Client: The target is a DUF3572 family protein from Devosiaceae.
Target sequence: MRRPMRVKLSLMCERNETLVLADAGIDYLASDPGELSLFLGATGYDVQGFRDALGSEELARAVLDYFASNEPVLLAMCANRGISVARFMGCWHANNRTM
Starting minibinder, 85 residues: KKKTKKNEIIEIFQIIAIIAIYIIKKAGKGKGKGSDKELQELVLQLAMIMFARLADEADVDDDDVEIAQAIFESFIERFFEKEKQ

A model of the two together, with the target as the first chain:
């Protein structure tokens, strides 16, 4: 396969983009311990589980889902990290359309 | 089964340390042993600032703050010891 078909699918979120946006969200959560606590409660990660999942696509999607489901937190994170809300939501929507 | 305020604070700071180490190592991958020492110092400095701020906001006793700091320092030390082995 010389050229991947993914170049033609403008609505598909690249795996690297998902990981990049999730890392920004994770960095934000580290700066806001109260929100981090809520994230851990919502996802069910304990310390060891989070450590084992860090860097995985599974955790990255969980992070995006958390922000996408919590608009005030999403807006704060995007403003803090300099991320377009449209970019973030576009990636989240593309991920939820692949299934 | 109920967690105390102290235990919740310790867990949160353990997670924050894990995140900070992950992000900084990802950015400085391949830098060698000097990066790990700088990373450890950065993580400890950030944690101390956040401990002081969180303890003030949550009205946590000074004794509990000292215990949480000691546990956190031990956790970080063990984290970097694992990488040496």
């Amino acid at each position: 396969m010389r050229r991947p078909m993914r170049v033609k699918l403008s609505l598909m979120c690249e795996r690297n983009e998902t990981l990049v946006l999730a890392d920004a969200g994770i960095d934000y959560l580290a700066s806001d311990p109260g929100e981090l606590s809520l994230f851990l409660g919502a996802t069910g990660y304990d310390v060891q589980g989070f450590r084992d999942a860090l860097g995985s696509e599974e955790l990255a999607r969980a992070v995006l889902d958390y922000f996408a489901s919590n608009e005030p937190v999403l807006l704060a994170m995007c403003a803090n990290r300099g991320i377009s809300v449209a970019r973030f939501m576009g990636c989240w929507h593309a991920n939820n359309r692949t299934m | 089964k109920k967690k105390t305020k102290k235990n919740e604070i310790i867990e949160i700071f353990q997670i924050i340390a894990i995140i900070a180490i992950y992000i900084i190592k990802k950015a400085g991958k391949g830098k060698g042993k000097g990066s790990d020492k700088e990373l450890q110092e950065l993580v400890l400095q950030l944690a101390m600032i956040m401990f002081a701020r969180l303890a003030d906001e949550a009205d946590v006793d000074d004794d509990d703050v000292e215990i949480a700091q000691a546990i956190f320092e031990s956790f970080i030390e063990r984290f970097f010891e694992k990488e040496k082995q």
Everything said here about structure or binding is a computational prediction, and none of it is a laboratory result. The starting design serves as the first reference. Take the variant that pairs Ile12Thr with Ile15Phe, both on the binder's helix 1. In the reference, Ile12 lies against the target's Pro33, Leu36 and Ser37, while Ile15 sits among its Leu36, Leu40, Val47 and Phe50. How does the pair fare?

Consultant: It ranks lower than the reference, which stays as it is. The model no longer places this binder with confidence, so no new contacts can be read for Thr12 or Phe15. A plausible reason is that threonine brings a polar group to a nonpolar surface while phenylalanine asks for more room than isoleucine. The two changes come together, so neither can be blamed alone.

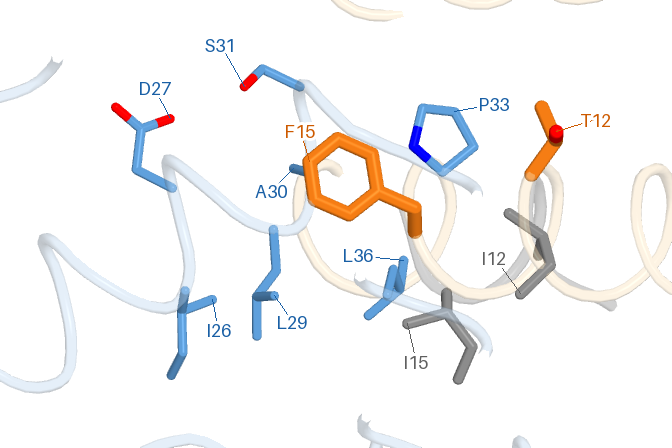
Ile12Thr and Ile15Phe near the target's Pro33, Leu36 and Ala30, with old side chains in gray, new ones in orange and target residues in blue. Throughout, dashed lines are the polar contacts of just the one model drawn; some don't hold up in repeat predictions, and the text doesn't count them.

Client: What about Ile15Ala by itself? The isoleucine it replaces fills the space between the target's Leu36, Leu40, Val47 and Phe50.

Consultant: Predicted affinity falls, and the substitution is not kept. Again the model has no trustworthy placement for the complex, so what Ala15 touches is unknown. Here the change is isolated, and size is the likely issue: alanine is still nonpolar but much smaller, and probably leaves part of that greasy pocket empty.

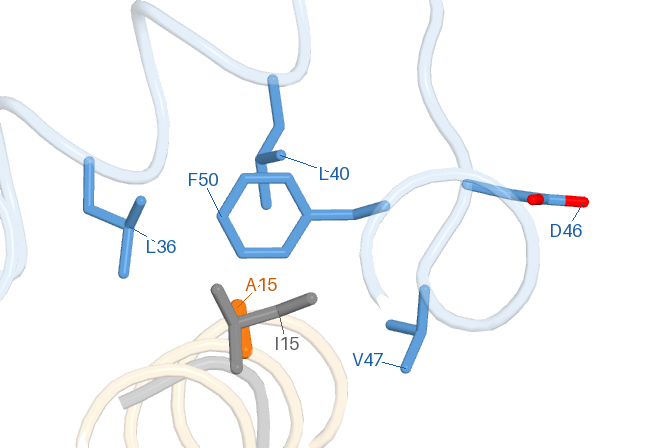
Ile15Ala beside the target's Leu36, Leu40, Val47 and Phe50.

Client: The next variant joins Glu11Ala to Ile15Val. Glu11, also on helix 1, rests against the target's Val47 in the reference, and Ile15 holds the same four nonpolar neighbors as before. What happens?

Consultant: Predicted binding is unchanged, so the reference stands. Val15 keeps all four of the isoleucine's contacts, to the target's Leu36, Leu40, Val47 and Phe50, whereas Ala11 has only a marginal touch on Val47. Valine is only slightly smaller than isoleucine and just as nonpolar, which probably lets it do the same job. The weakened contact at position 11 carries no visible net cost in this pairing.

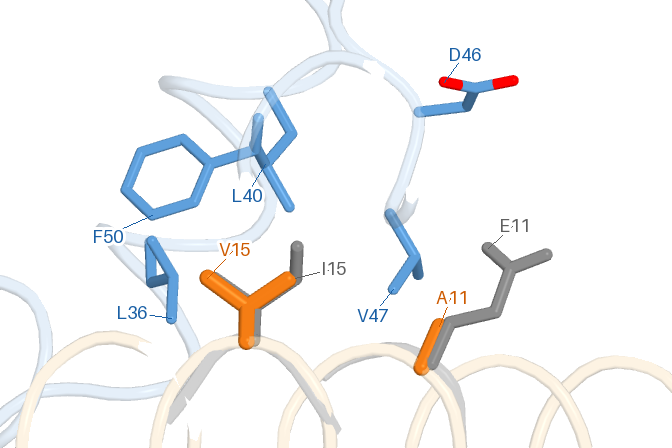
Glu11Ala and Ile15Val near the target's Val47, Leu36, Leu40 and Phe50.

Client: Now Ile23Leu together with Asp59Gly. Ile23, further along helix 1, lies against the target's Asp27. Asp59 is in a binder loop and has no steady contact with the target.

Consultant: This variant ranks higher, and both substitutions carry forward into a new reference. Leu23 still meets the target's Asp27 and now reaches Asp23 as well; Gly59 remains without a steady contact. Leucine's differently branched side chain may cover a little more of this surface. Asp59Gly also removes a negative charge from the binder, and the contacts can't show how much either change contributes.

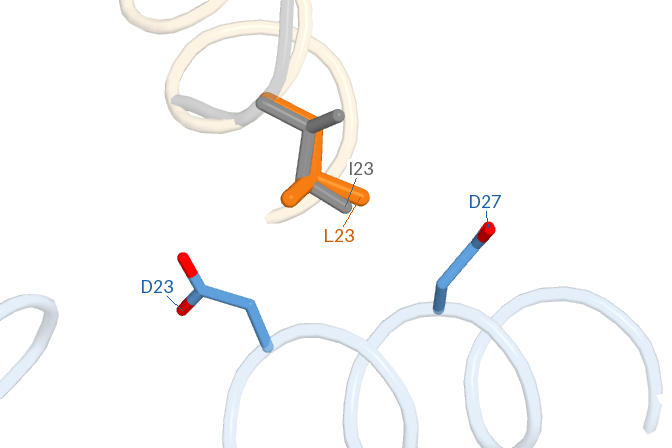
Ile23Leu against the target's Asp23 and Asp27.

Client: On that reference, consider Gln14Leu with Phe79Gln. Gln14 is on helix 1 and touches the target's Val47. Phe79 is on helix 3 and lies over the target's Arg51.

Consultant: The pair is predicted to destabilize the complex strongly, and the reference is retained. No reliable placement remains from which to read the contacts of Leu14 or Gln79. One possible reason is the loss of a large aromatic surface over Arg51, since glutamine is smaller and polar. That remains a guess, because Gln14Leu changes at the same time and neither substitution is tested alone.

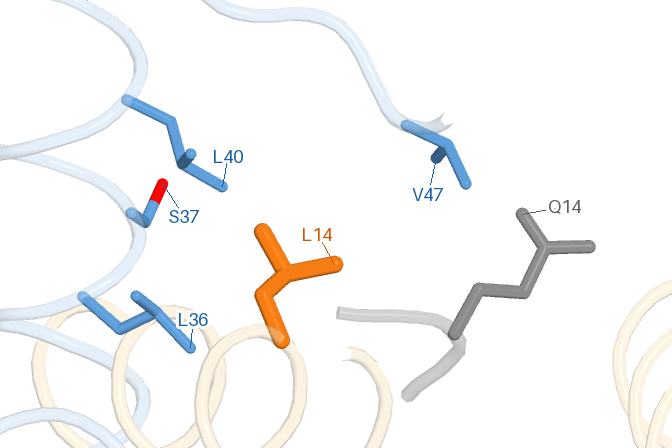
Gln14Leu near the target's Val47, Leu40, Leu36 and Ser37.

Client: Phe79 changes differently in the next variant, Ile18Tyr with Phe79Leu. In the reference, Ile18 on helix 1 contacts the target's Phe50 and Arg51, and Phe79 again covers Arg51.

Consultant: Against the reference, predicted binding is no better and no worse, so neither substitution is adopted. Tyr18 keeps Arg51, gives up Phe50 and picks up the target's Val47. Leu79 has no steady contact, and the binder's Phe75, also on helix 3, lets go of Val47. The larger aromatic ring at position 18 may make up for what helix 3 loses, though the pairing leaves that open.

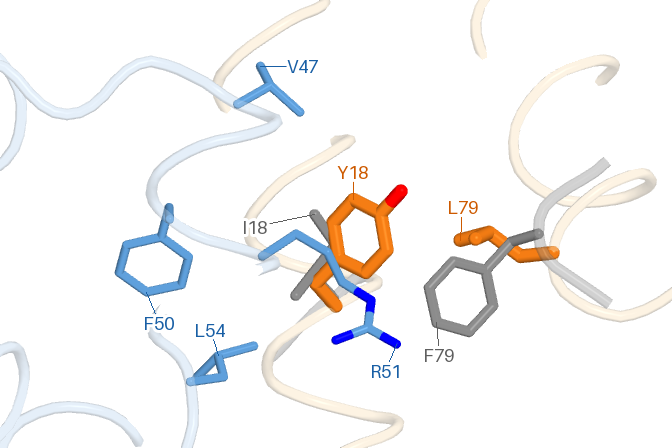
Ile18Tyr and Phe79Leu near the target's Val47, Phe50 and Arg51.

Client: Back to position 15, with Ile15Asn alone. The isoleucine still sits against the target's Leu36, Leu40, Val47 and Phe50.

Consultant: Predicted affinity drops sharply, and the substitution is rejected. The model gives no dependable arrangement, so contacts for Asn15 can't be described. Asparagine is polar and smaller than isoleucine; placing it among four nonpolar side chains probably costs both water-shielded contact and fit.

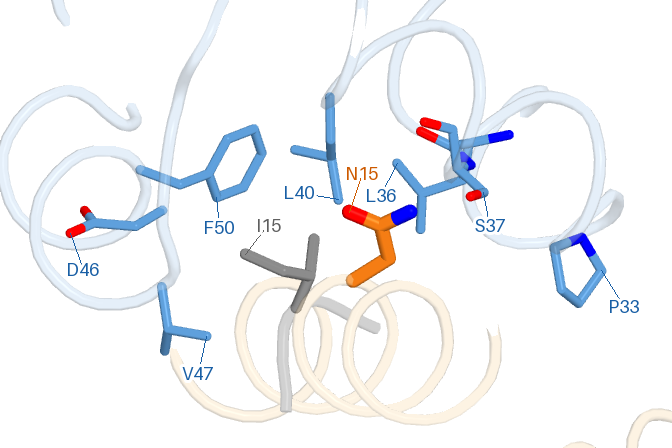
Ile15Asn near the target's Leu36, Leu40, Val47 and Phe50.

Client: And Ile12Asp, also alone? Ile12 contacts the target's Pro33, Leu36 and Ser37.

Consultant: It ranks far lower, leaving the reference in place. The predicted complex is too uncertain to say what Asp12 meets. Aspartate carries a negative charge, and burying that charge against proline and leucine is likely to be unfavorable.

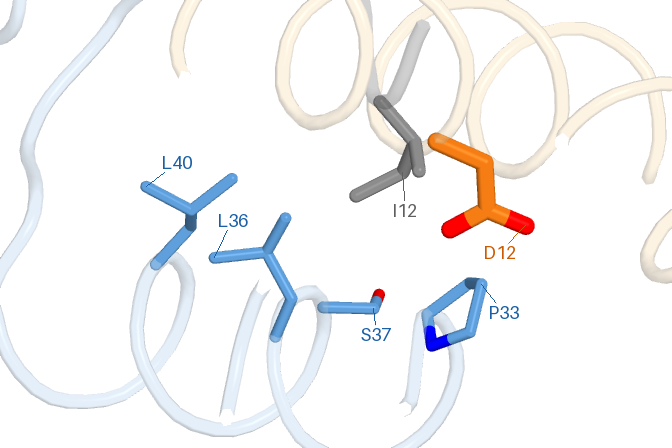
Ile12Asp near the target's Pro33, Leu36 and Ser37.

Client: Next is Lys82Glu, near the end of helix 3. In the reference, Lys82 lies close to the target's Arg51, so two positive charges face each other.

Consultant: The substitution is predicted to stabilize the complex, and it joins the reference. Glu82 now lies against Arg51 and forms a salt bridge with it. The likely reason is simple charge matching: a repulsive neighbor becomes an attractive one.

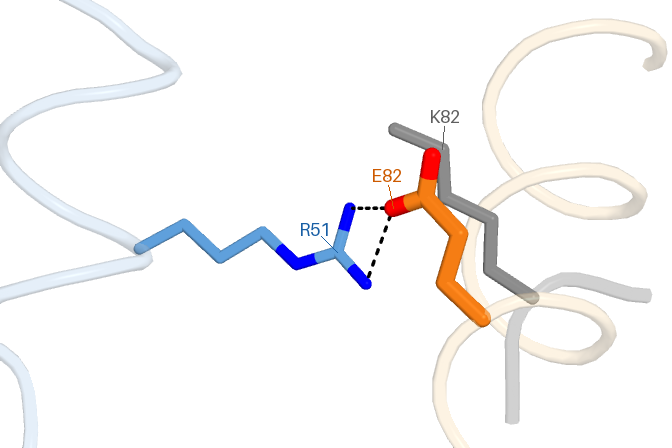
Lys82Glu facing the target's Arg51.

Client: With Glu82 in place, consider Met50Gln on helix 2. Met50 has no steady contact with the target in this reference.

Consultant: Predicted binding is reduced, so methionine stays. Gln50 has no steady contact either, and the one gain is elsewhere, where the binder's Ile16 now touches the target's Ala30. Those contacts don't explain the lower rank. Glutamine is more polar than methionine, but whether that matters here is unclear.

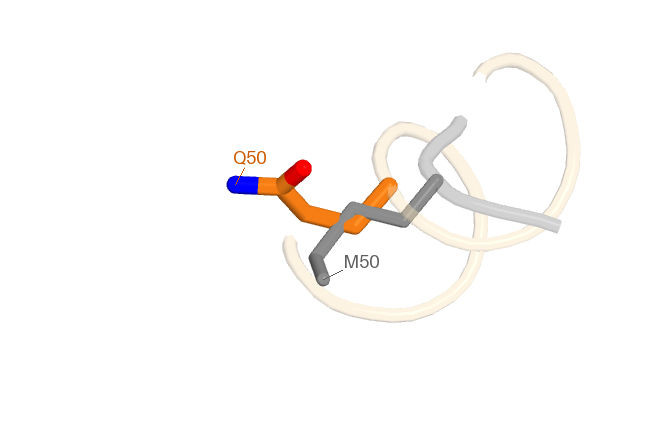
Met50Gln on the binder's helix 2, with no target residue close enough to be drawn.

Client: What does Ala17Ile with Ile18Leu do? Both sit on helix 1. Ala17 makes no steady target contact, and Ile18 touches the target's Phe50 and Arg51.

Consultant: This variant ranks far higher than the reference, and both substitutions are carried forward. Their own contacts hardly account for it: Ile17 has no steady contact, and Leu18 keeps Arg51 but not Phe50. The gains appear at other binder residues, as Phe13 and Met50 both come to rest on the target's Pro33. That added nonpolar contact may help, but the contacts don't separate the effect of Ala17Ile from that of Ile18Leu.

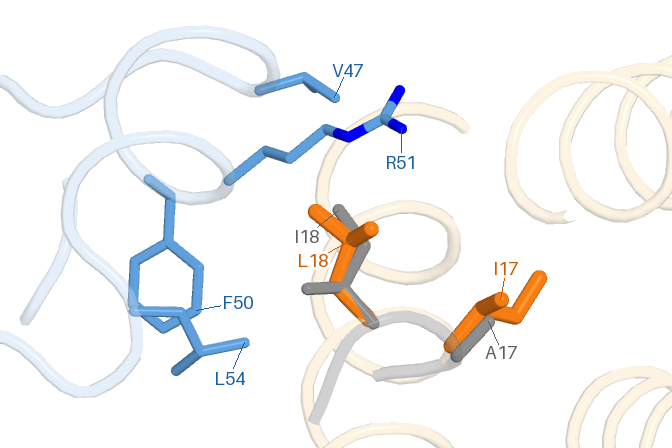
Ala17Ile and Ile18Leu near the target's Arg51, Phe50 and Val47.

Client: Position 82 changes again in Glu82Val. The glutamate holds a salt bridge with the target's Arg51.

Consultant: Predicted affinity falls, and Glu82 is kept. Val82 has no steady contact with the target. Valine carries no charge, so it can't pair with Arg51, and losing the salt bridge is the likely cause.

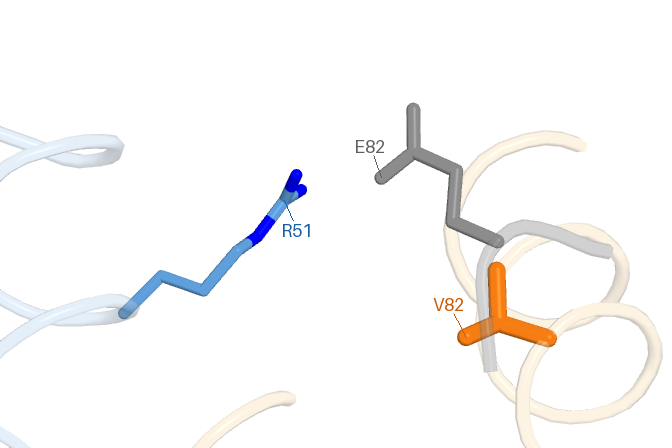
Glu82Val beside the target's Arg51.

Client: Then Ile19Leu with Met50Ile. Ile19 on helix 1 lies against the target's Ile26, Ala30 and Phe50, and Met50 on helix 2 now contacts Ser31 and Pro33.

Consultant: The complex is predicted to be much less stable, and the reference doesn't change. Leu19 actually keeps its three neighbors and adds the target's Leu36. Ile50, however, has no steady contact, and two other binder residues lose ground: Phe13 leaves Pro33, and Leu23 leaves Asp23. Leucine and isoleucine have the same size but different shapes, so a poorer overall fit is possible. The contacts don't settle which substitution is responsible.

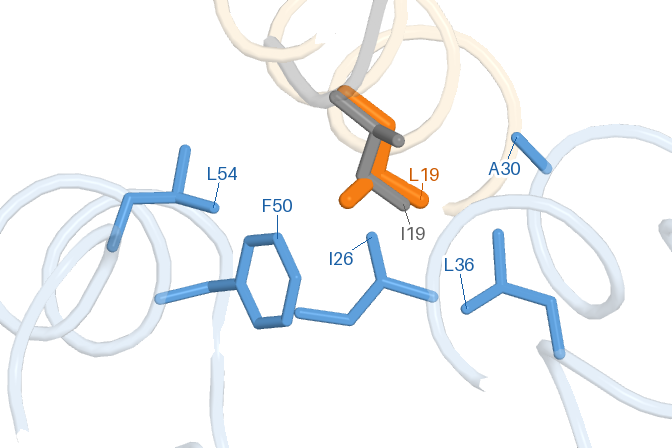
Ile19Leu among the target's Ile26, Ala30, Leu36 and Phe50.

Client: Met50Gln comes up once more, now on the reference that contains Ile17 and Leu18. Here Met50 touches the target's Ser31 and Pro33.

Consultant: This time predicted binding holds level, and methionine remains by default. Gln50 makes only faint contact with the target's Ala30, Ser31 and Pro33. The same substitution lowers the rank in the earlier reference, so its effect seems to depend on the surrounding design, and the contacts don't say why. One inference is that this position, at least here, tolerates a polar side chain.

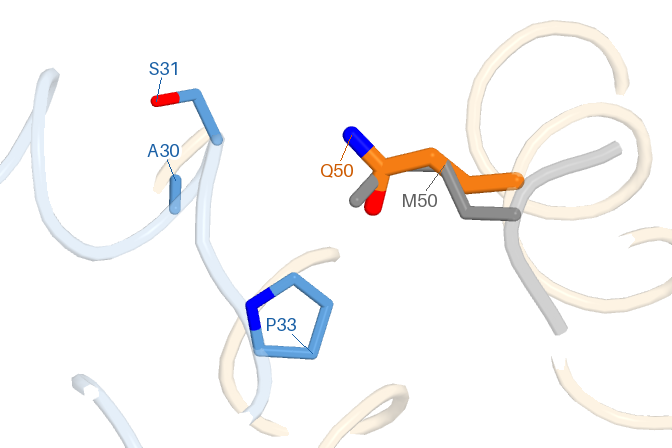
Met50Gln near the target's Ala30, Ser31 and Pro33.

Client: Does adding Ala58Phe to Met50Gln make a difference? Met50 has the contacts just described, and Ala58, also on helix 2, has no steady one.

Consultant: The pair ranks about level with the reference, so neither is taken up. Gln50 again only grazes Ala30, Ser31 and Pro33, and Phe58 finds no steady contact of its own. Glu82 gains packing against the target's Arg51, without a visible benefit. A large aromatic side chain at position 58 probably adds little because it doesn't meet the target.

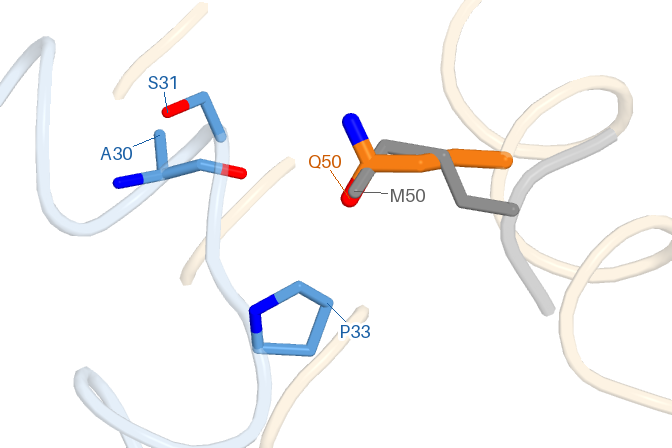
Met50Gln near the target's Ala30, Ser31 and Pro33, in the variant that also carries Ala58Phe.

Client: And Ala58Phe with Ile24Val? Neither Ala58 nor Ile24, which is on helix 1, has a steady target contact.

Consultant: No meaningful change in predicted affinity, and the reference stays. Val24 and Phe58 are both without steady contacts. Around the target's Arg51, Glu82 packs more closely and the binder's Glu83 adds a salt bridge. Since Glu82 already pairs with that arginine, a second negative partner may bring little extra.

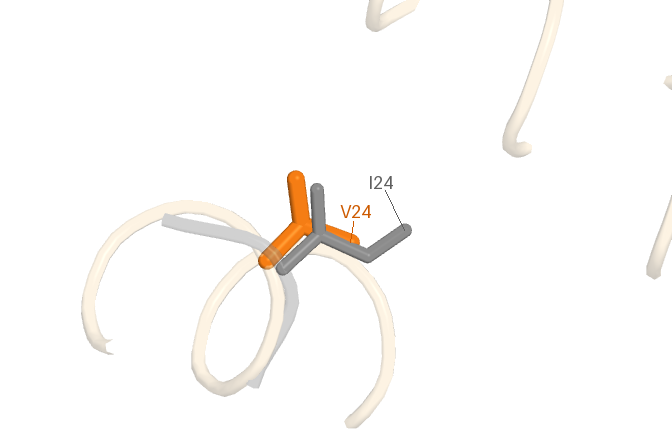
Ile24Val on the binder's helix 1, with no target residue close enough to be drawn.

Client: Which design ranks best overall, and what does this target want from a binder?

Consultant: The best is the reference carrying Ile23Leu, Asp59Gly, Lys82Glu, Ala17Ile and Ile18Leu. It ranks far higher than the starting design, and its interface is predicted with confidence.
Final sequence: KKKTKKNEIIEIFQIIILIAIYLIKKAGKGKGKGSDKELQELVLQLAMIMFARLADEAGVDDDDVEIAQAIFESFIERFFEEEKQ

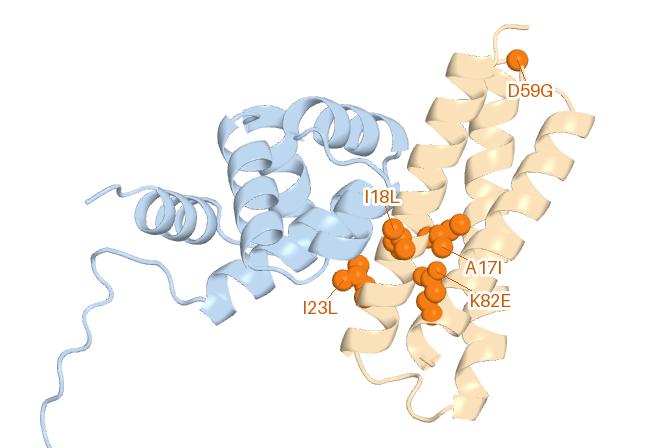
The whole final complex, with the target in pale blue, the binder in pale orange and the side chains that differ from the start as orange spheres.

The predictions favor a nonpolar helix 1 at the center of the interface. Position 15 wants a medium-sized, branched nonpolar side chain against the target's Leu36, Leu40, Val47 and Phe50. Isoleucine serves, and valine appears equivalent in its one paired test; alanine and asparagine are both predicted to weaken binding. Position 12 favors isoleucine against Pro33 and Leu36, and a negative charge there is best avoided. Threonine at 12 and phenylalanine at 15 are doubtful, having been tried only together.

At position 82, the target's Arg51 favors a negative side chain: glutamate outranks both lysine and valine. Leucine at 23 and at 18 belongs to improved designs, but each arrives with another substitution, so its own share is unknown. Ile19 is best left alone, with the caution that its leucine variant also changes Met50. Position 50 is less clear, since glutamine is unfavorable in one reference and neutral in another. Phe79 covers Arg51, yet its two replacements, each paired, give different outcomes.

Tyr22, which hydrogen-bonds to the target's Asp23, and Lys26, which forms a salt bridge with it, are never varied. Keeping them is sensible on charge and polarity, though their importance is untested even in prediction.